A glutamate on a loop of large ribosomal subunit protein bL21 is the most distinctive residue of the site considered here: all three complementarity-determining regions (CDRs) of the starting nanobody converge on it. Around it lie further acidic residues, threonine-rich strands and a small nonpolar patch. All structures and binding effects described here are computed, not measured.

Target sequence: MYAIIKTGGKQIKVEEGQTVYIEKLAAEAGETVTFEDVLFVGGDNVKVGNPTVEGATVTAKVEKQGRAKKITVFRYKPKKNVHKKQGHRQPYTKVTIEKINA

Starting nanobody: QVQLQESGGGLVQAGGSLRLSCAASGNLSNVYSMGWYRQAPGKEREFVAGIDRYGTINYADSVKGRFTISRDNAKNTVYLQMNSLKPEDTAVYYCAVTLRISGYSGNYEKYWGQGTQVTVSS

In silico complex, binder last:
Amino acid sequence: MYAIIKTGGKQIKVEEGQTVYIEKLAAEAGETVTFEDVLFVGGDNVKVGNPTVEGATVTAKVEKQGRAKKITVFRYKPKKNVHKKQGHRQPYTKVTIEKINA
Amino acid sequence: QVQLQESGGGLVQAGGSLRLSCAASGNLSNVYSMGWYRQAPGKEREFVAGIDRYGTINYADSVKGRFTISRDNAKNTVYLQMNSLKPEDTAVYYCAVTLRISGYSGNYEKYWGQGTQVTVSS
């Protein structure tokens, strides 16, 4: 059984026991969060949201708050020196999916 | 638009008990969860206990079995019963309320109280 949830403006496929990296939530490590925007439940008994599956939730434990490894963001502008670099580390929340309540 | 008032902190000897209260007021039409956090000097704020609108209760491992969160929906008040207190529990305790802002995008906003000091002496 799996679910598709919407969090941080993104749709993410999740399964129980899975660890996923999502857009940063205002939550602390060790905190349990409940995702309310379940768009789809797949497996033996398919449920399709309109736009969400009524009464469906996904619970997850926050493992940590972090930032992705540094990536180089090139801002192309017509200049003499095109090798200027801007470091960026995307904020994320690492969560472990505990239960899909369908 | 949400205001939080913590109370019940103080000085207590190790092994003692305290009960914290947090009364919420303002626009409470879309409360997602209420919880307790704490911050000791020189440390990061850490989660202690929370209760969401589905009745799901969650505790930090360090307080399980000693602390109990409860909620009085009629008074928009959340409580933290702290038993078997240890010097390591000394911190400023903060109440927080998380509101669901709206829309199916899952946006949430967290509001914090000013905190109440808990000091556990040996």

Residues are numbered sequentially along each chain, not by an antibody scheme. The central glutamate is target Glu36, met by binder residues Tyr32, Arg53, Tyr54, Arg100 and Tyr108. The binder's framework also takes part, with Tyr37, Arg45 and Phe47 covering target Glu28, Gly30 and Glu31.

The first variant has histidine in place of Tyr32 in CDR1, and is predicted to impair binding. The tyrosine hydrogen-bonds to the backbone of target Thr34 and rests against Thr34 and Glu36. Histidine keeps these contacts and adds a hydrogen bond to Glu36, but binder Tyr108 loses its own bond to that glutamate, and binder Asn58 its bond to the target Thr32 backbone. These losses may outweigh the local gain.

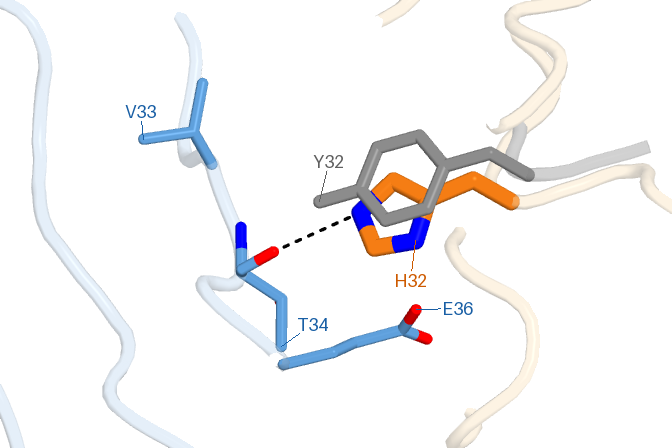
Histidine (orange) in place of binder Tyr32 (gray), with target Val33, Thr34 and Glu36 (blue). In every panel, a dashed line is a polar contact in that particular model; only those that persist from model to model count as bonds in the text.

With lysine in place of Asn58 in CDR2, computed binding falls far below that of the starting design. The asparagine lies against target Thr32 and hydrogen-bonds to both its backbone and its side chain. No reliable complex emerges for the variant, but a long, flexible amine is plausibly a poor substitute for a short amide at this distance from the strand.

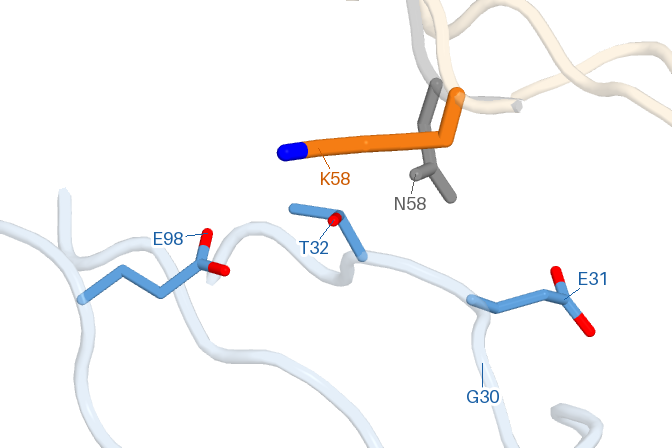
Lysine in place of binder Asn58, with target Gly30, Glu31, Thr32 and Glu98.

Lysine in place of Tyr54, also in CDR2, is strongly disfavored by the calculation. The tyrosine spreads over target Thr34, Glu36 and Thr57 and hydrogen-bonds to Glu36. The variant cannot be placed on the target with confidence, which suggests that a positive charge does not make up for the ring and hydroxyl, even beside an acidic residue.

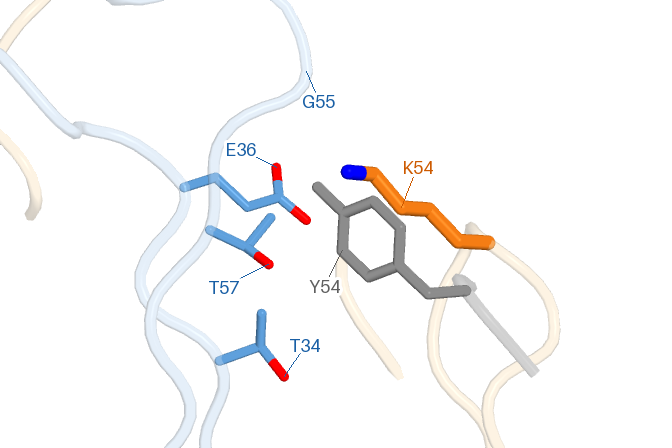
Lysine in place of binder Tyr54, with target Thr34, Glu36, Gly55 and Thr57.

Phenylalanine in place of Tyr104 in CDR3 is predicted to improve binding. Both rings sit on the patch formed by target Lys6, Leu39, Pro51 and Thr52, and the only loss elsewhere is the packing of binder Arg100 against target Glu36. The tyrosine hydroxyl has no hydrogen-bond partner on the target, so removing it may lower the cost of shedding water at this largely nonpolar spot. This variant becomes the best design so far, and the starting point for further changes.

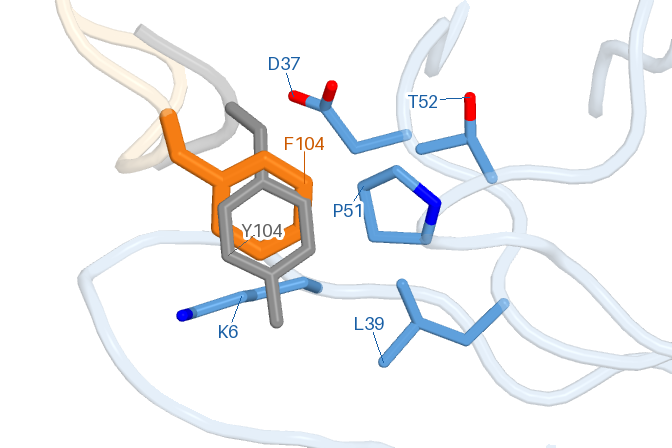
Phenylalanine in place of binder Tyr104, with target Lys6, Leu39, Pro51 and Thr52.

On that background, lysine in place of Arg53 in CDR2 is expected to hurt considerably. Either residue forms a salt bridge with target Glu36, and binder Arg100 regains its packing there. Within CDR2, however, Tyr54 comes away from target Thr57, and Asn58 loses its bond to the target Thr32 backbone. The longer reach and flat guanidinium group of arginine may seat this loop in a way that charge alone cannot.

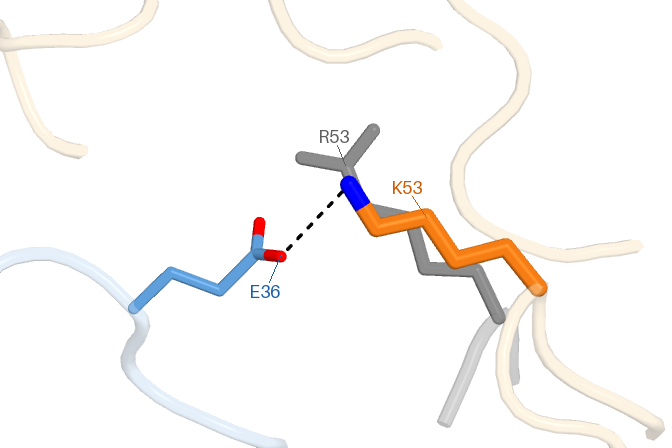
Lysine in place of binder Arg53, with target Glu36.

Arginine in place of Tyr108 in CDR3 sends computed binding sharply down. The tyrosine's hydrogen bond to target Glu36 gives way to a salt bridge with it and a bond to the target Thr34 backbone. Meanwhile, target Asp37 gains a bond to the backbone of binder Ser105 but loses its salt bridge with binder Arg100. The exchange looks reasonable, and the contacts do not explain so large a penalty.

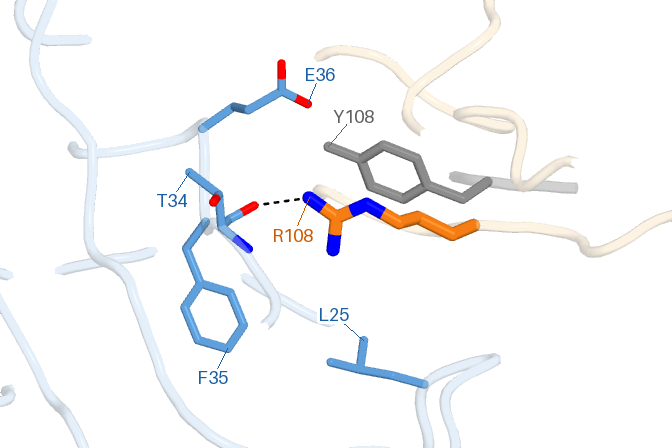
Arginine in place of binder Tyr108, with target Leu25, Thr34, Phe35 and Glu36.

Methionine in place of Arg100 in CDR3 is predicted to be highly damaging. The arginine forms salt bridges with the adjacent target carboxylates of Glu36 and Asp37. Methionine is long but uncharged, and the variant has no dependable bound structure, consistent with a need for positive charge opposite this acidic pair.

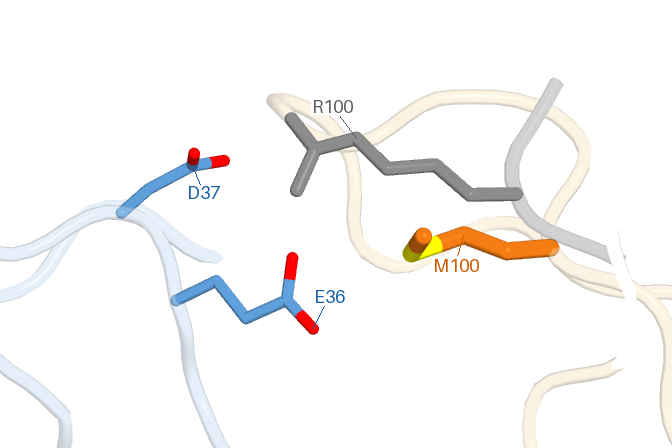
Methionine in place of binder Arg100, with target Glu36 and Asp37.

The next variant combines tryptophan in place of Tyr32, asparagine in place of Arg100 and histidine in place of Tyr108, and is heavily disfavored by the calculation. Each of the original binder residues touches target Glu36, so the bulk, charge and hydrogen bonding around that glutamate all change together. The new binding geometry is uncertain, and the loss cannot be assigned to any one change.

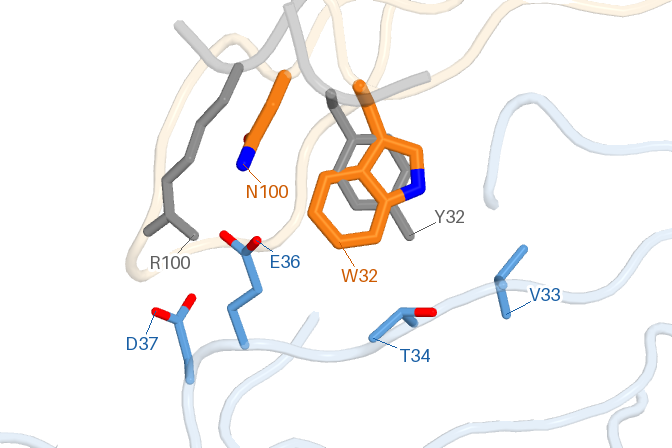
Tryptophan in place of binder Tyr32 and asparagine in place of Arg100, with target Val33, Thr34, Glu36 and Asp37.

Glycine in place of Asn58, together with arginine in place of both Phe104 and Tyr108, is predicted to impair binding. Glycine only grazes target Thr32, where the asparagine made hydrogen bonds, and Arg104 gives up the nonpolar patch without finding a lasting partner. Arg108 again engages target Glu36 and the Thr34 backbone, while binder Arg53 and Arg100 lose their salt bridges to target Glu36 and Asp37, respectively. The penalty is milder than for Arg108 alone, for reasons the contacts leave unclear.

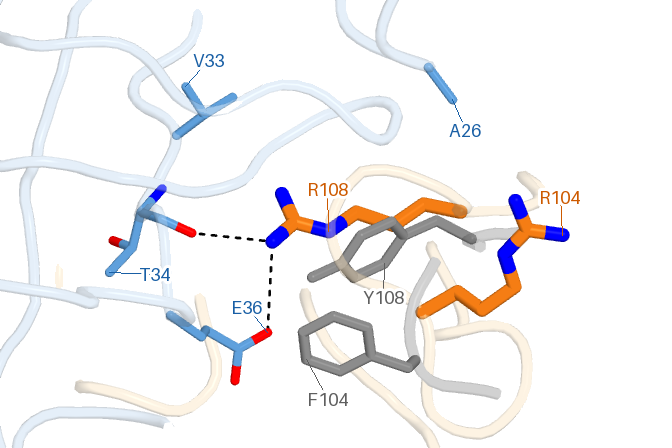
Arginine in place of binder Phe104 and Tyr108, with the earlier binder overlaid on the new pose and target Ala26, Val33, Thr34 and Glu36.

Tryptophan in place of Lys110 in CDR3 is expected to hurt greatly. In the best design so far, the lysine hydrogen-bonds to the backbone of target Ala26 and pairs with target Glu31. The variant yields no trustworthy complex; a bulky, neutral indole may simply fit badly where a slender amine reached the target.

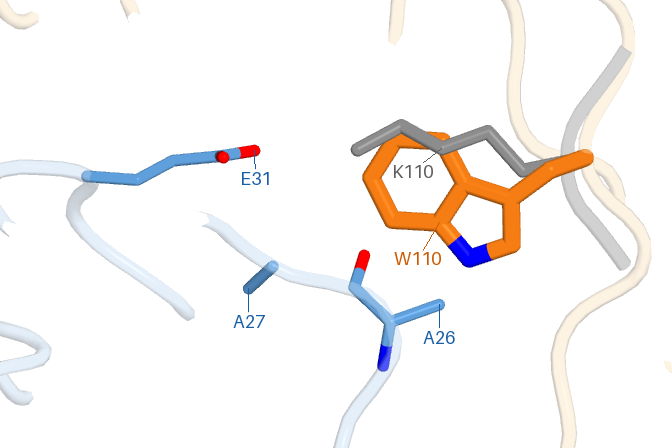
Tryptophan in place of binder Lys110, overlaid on the earlier design's pose, with target Ala26, Ala27 and Glu31.

With asparagine in place of Asp52, alanine in place of Thr56 and tyrosine in place of Arg100, computed binding drops steeply. In CDR2, Asp52 hydrogen-bonds to target Thr34, and Thr56 just brushes target Thr32 and Thr34. The contacts of the replacements cannot be established. Losing the Arg100 salt bridges could be sufficient, given the methionine result, so little can be concluded about the two CDR2 changes.

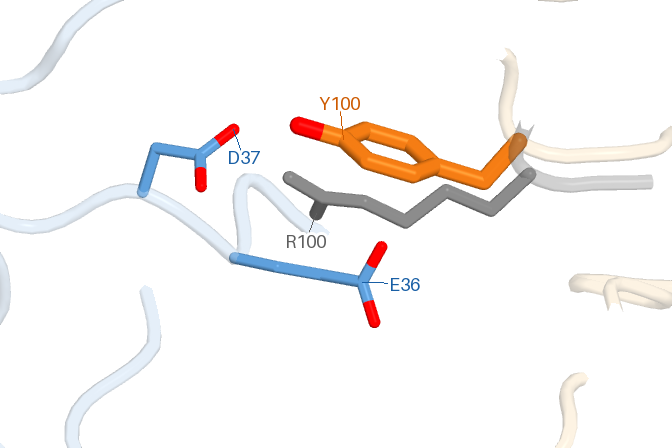
Tyrosine in place of binder Arg100, overlaid on the earlier design's pose, with target Glu36 and Asp37.

Valine in place of Thr56 is favored by the calculation. It has nearly the same shape as threonine, with a methyl for the hydroxyl, and its light contact with target Thr32 and Thr34 extends to Thr59. A nonpolar side chain may better suit the methyl groups of these threonines. The contacts offer only a partial explanation, since binder Tyr32 stops packing against target Thr34 and binder Lys110 loses its salt bridge to target Glu31. The best design so far now carries Val56 and Phe104.

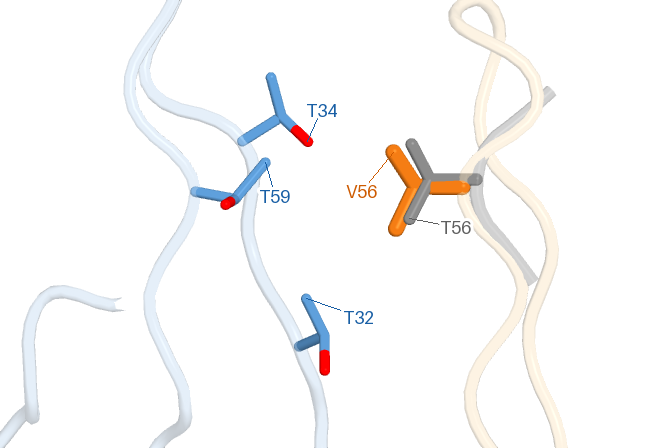
Valine in place of binder Thr56, with target Thr32, Thr34 and Thr59.

Added to this design, arginine in place of Tyr108 is predicted to be very damaging. Here the arginine bonds to the target Thr34 backbone without replacing the tyrosine's link to Glu36. Binder Tyr32, Ser105 and Lys110 gain contacts with target Thr34, Asp37 and Ala26, respectively, to no net benefit. Because arginine fares badly with or without a salt bridge to Glu36, the tyrosine's shape or hydrogen-bond geometry may be what matters.

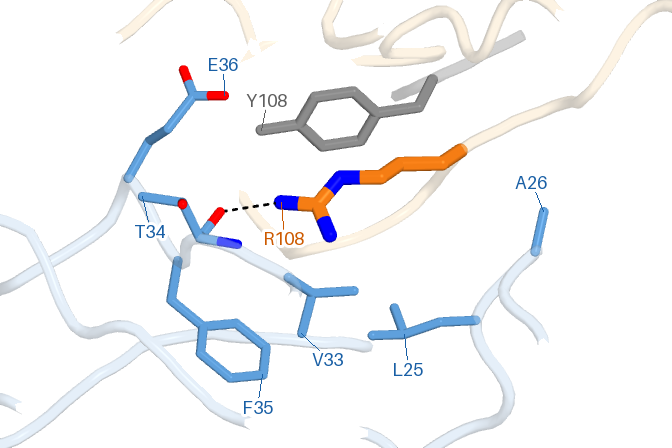
Arginine in place of binder Tyr108, with target Leu25, Ala26 and Val33 to Glu36.

A variant with lysine in place of Arg53, aspartate in place of Gly106 and arginine in place of Tyr108 is predicted to impair binding severely. Lys53 retains the salt bridge to target Glu36, while Arg108 trades that glutamate for the Thr34 backbone. In CDR3, where glycine had no stable contact, Asp106 hydrogen-bonds to target Thr7 and the Gly8 backbone but approaches the like charge of target Asp37. Binder Ser105 and Lys110 gain polar contacts as well. The changes at 53 and 108 are each strongly disfavored alone and probably account for the decline.

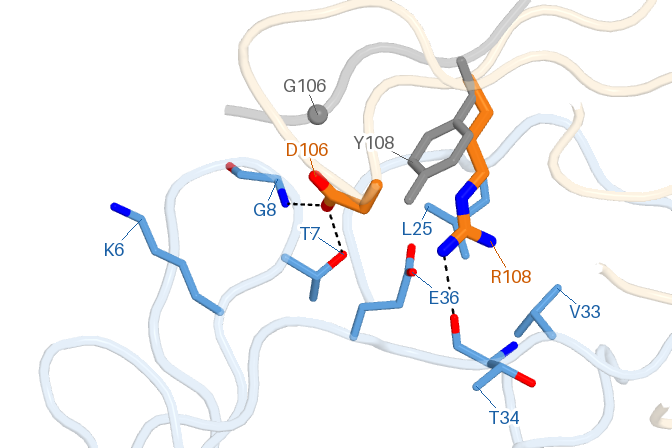
Aspartate in place of binder Gly106 and arginine in place of Tyr108, with the earlier binder overlaid on the new pose and target residues including Thr7, Gly8, Thr34 and Glu36.

By itself, aspartate in place of Gly106 is predicted to be tolerated, leaving binding about level. It lies against target Thr7 and Gly8 and hydrogen-bonds to the backbone of Gly8 and Gly9. Target Glu31 regains its salt bridge with binder Lys110 but loses contact with binder Asn58. The new bonds may only repay the cost of stripping water from a carboxylate, and the change is not carried forward.

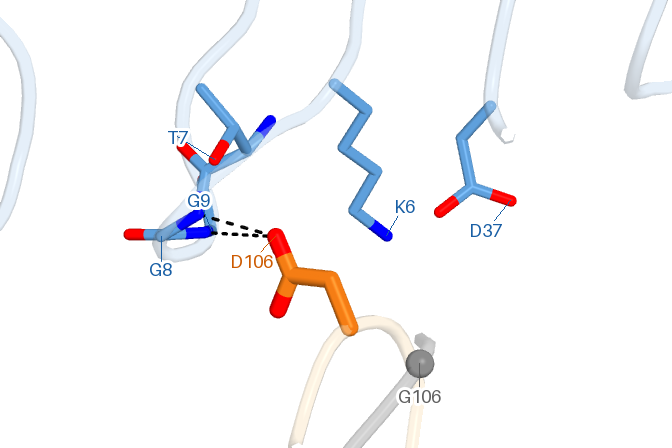
Aspartate in place of binder Gly106, with target Lys6 to Gly9 and Asp37.

Phenylalanine in place of Tyr54, threonine in place of Asn58 and lysine in place of Phe104 together bring computed binding far down. These changes remove the hydroxyl that bonds to target Glu36, the amide that bonds to target Thr32 and the ring covering the nonpolar patch. Each is a plausible cause, but the variant has no convincing bound arrangement and their effects cannot be separated.

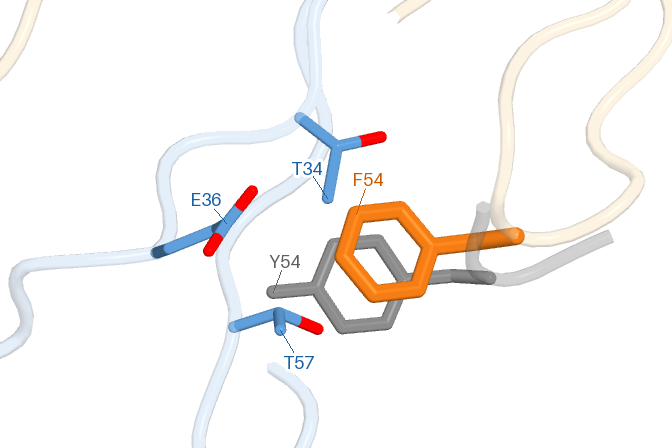
Phenylalanine in place of binder Tyr54, with target Thr34, Glu36 and Thr57.

Histidine in place of Tyr32, now alongside Val56 and Phe104, is strongly disfavored by the calculation. Histidine preserves the bond to the target Thr34 backbone and the contact with Glu36, and adds packing against Thr34 and a hydrogen bond to Glu36. Binder Lys110 also recovers its salt bridge to target Glu31. Nothing in these contacts explains the loss, although tyrosine is preferred in both backgrounds.

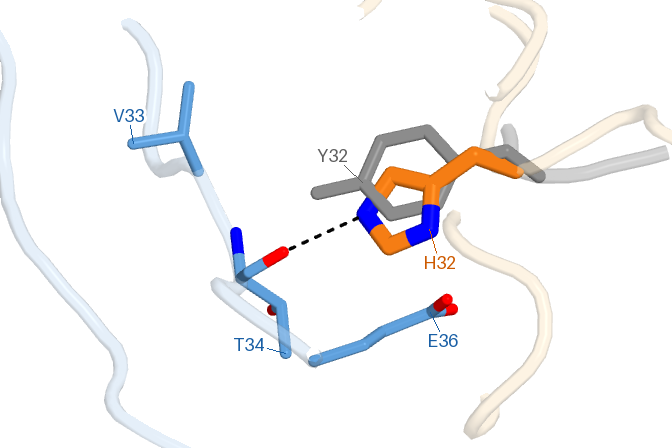
Histidine in place of binder Tyr32, with target Val33, Thr34 and Glu36.

Leucine in place of Val56, arginine in place of Phe104 and tyrosine in place of Ser105 are jointly predicted to be advantageous. The longer leucine settles against target Thr32 and Thr59, which valine hardly reached. Arg104 leaves the nonpolar patch and only skims target Asp37, but Tyr105 takes over, covering target Lys6, Asp37, Leu39, Pro51 and Thr52 where serine had no persistent contact. The backbone of binder Gly106 gains a bond to target Asp37, and binder Tyr32 again rests on target Thr34, while binder Asn58 parts from target Glu31. The earlier variants with a positive residue at 104 had no substitute ring, which may partly explain their different outcomes. None of the three changes is tested alone, and all are kept.

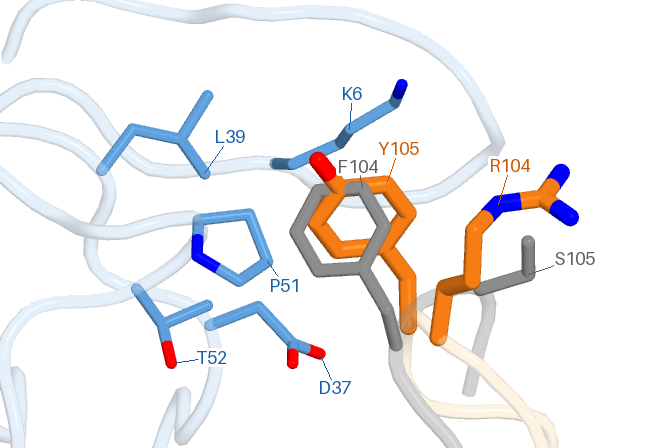
Tyrosine in place of binder Ser105 and arginine in place of Phe104, with target Lys6, Asp37, Leu39, Pro51 and Thr52.

This variant is the best overall. It differs from the starting nanobody by Leu56, Arg104 and Tyr105, has a confidently modelled interface and is predicted to bind far better.

Final nanobody: QVQLQESGGGLVQAGGSLRLSCAASGNLSNVYSMGWYRQAPGKEREFVAGIDRYGLINYADSVKGRFTISRDNAKNTVYLQMNSLKPEDTAVYYCAVTLRISGRYGNYEKYWGQGTQVTVSS

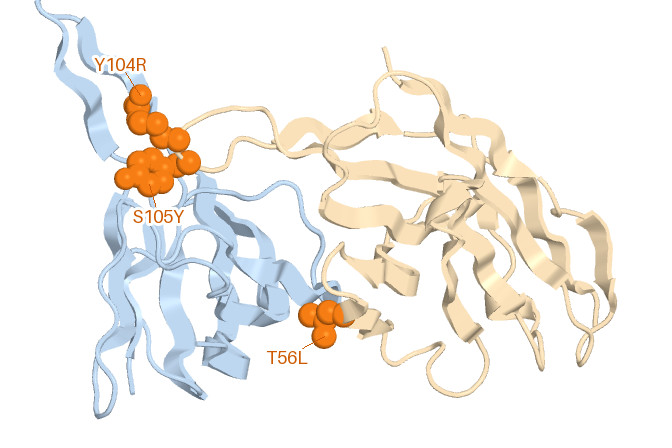
The final complex, with the target in pale blue, the binder in pale orange and the side chains that differ from the start as orange spheres.

The predictions favor a binder that surrounds target Glu36 with tyrosines at positions 32, 54 and 108 and arginines at 53 and 100, the latter also reaching target Asp37. Along the target's threonine-rich strands, they favor asparagine at binder position 58 for hydrogen bonding and an aliphatic residue at 56. Binder Lys110 is preferred to a bulky aromatic beside target Ala26. Binder Asp52 and the framework residues Tyr37, Arg45 and Phe47 also sit in the final interface, though none is varied alone. The patch around target Leu39 and Pro51 appears to want an aromatic ring from CDR3, supplied by either phenylalanine at 104 or tyrosine at 105.

The predictions argue against adding positive charge merely because the site is acidic, as with lysine at binder position 54 or 58 or arginine at 108. They also disfavor removing the charge at 100, and the seemingly mild substitutions of lysine at 53 and histidine at 32. Extra polar contacts are an unreliable guide here: the computed gains come with changes to nonpolar packing that leave the side chains around target Glu36 in place.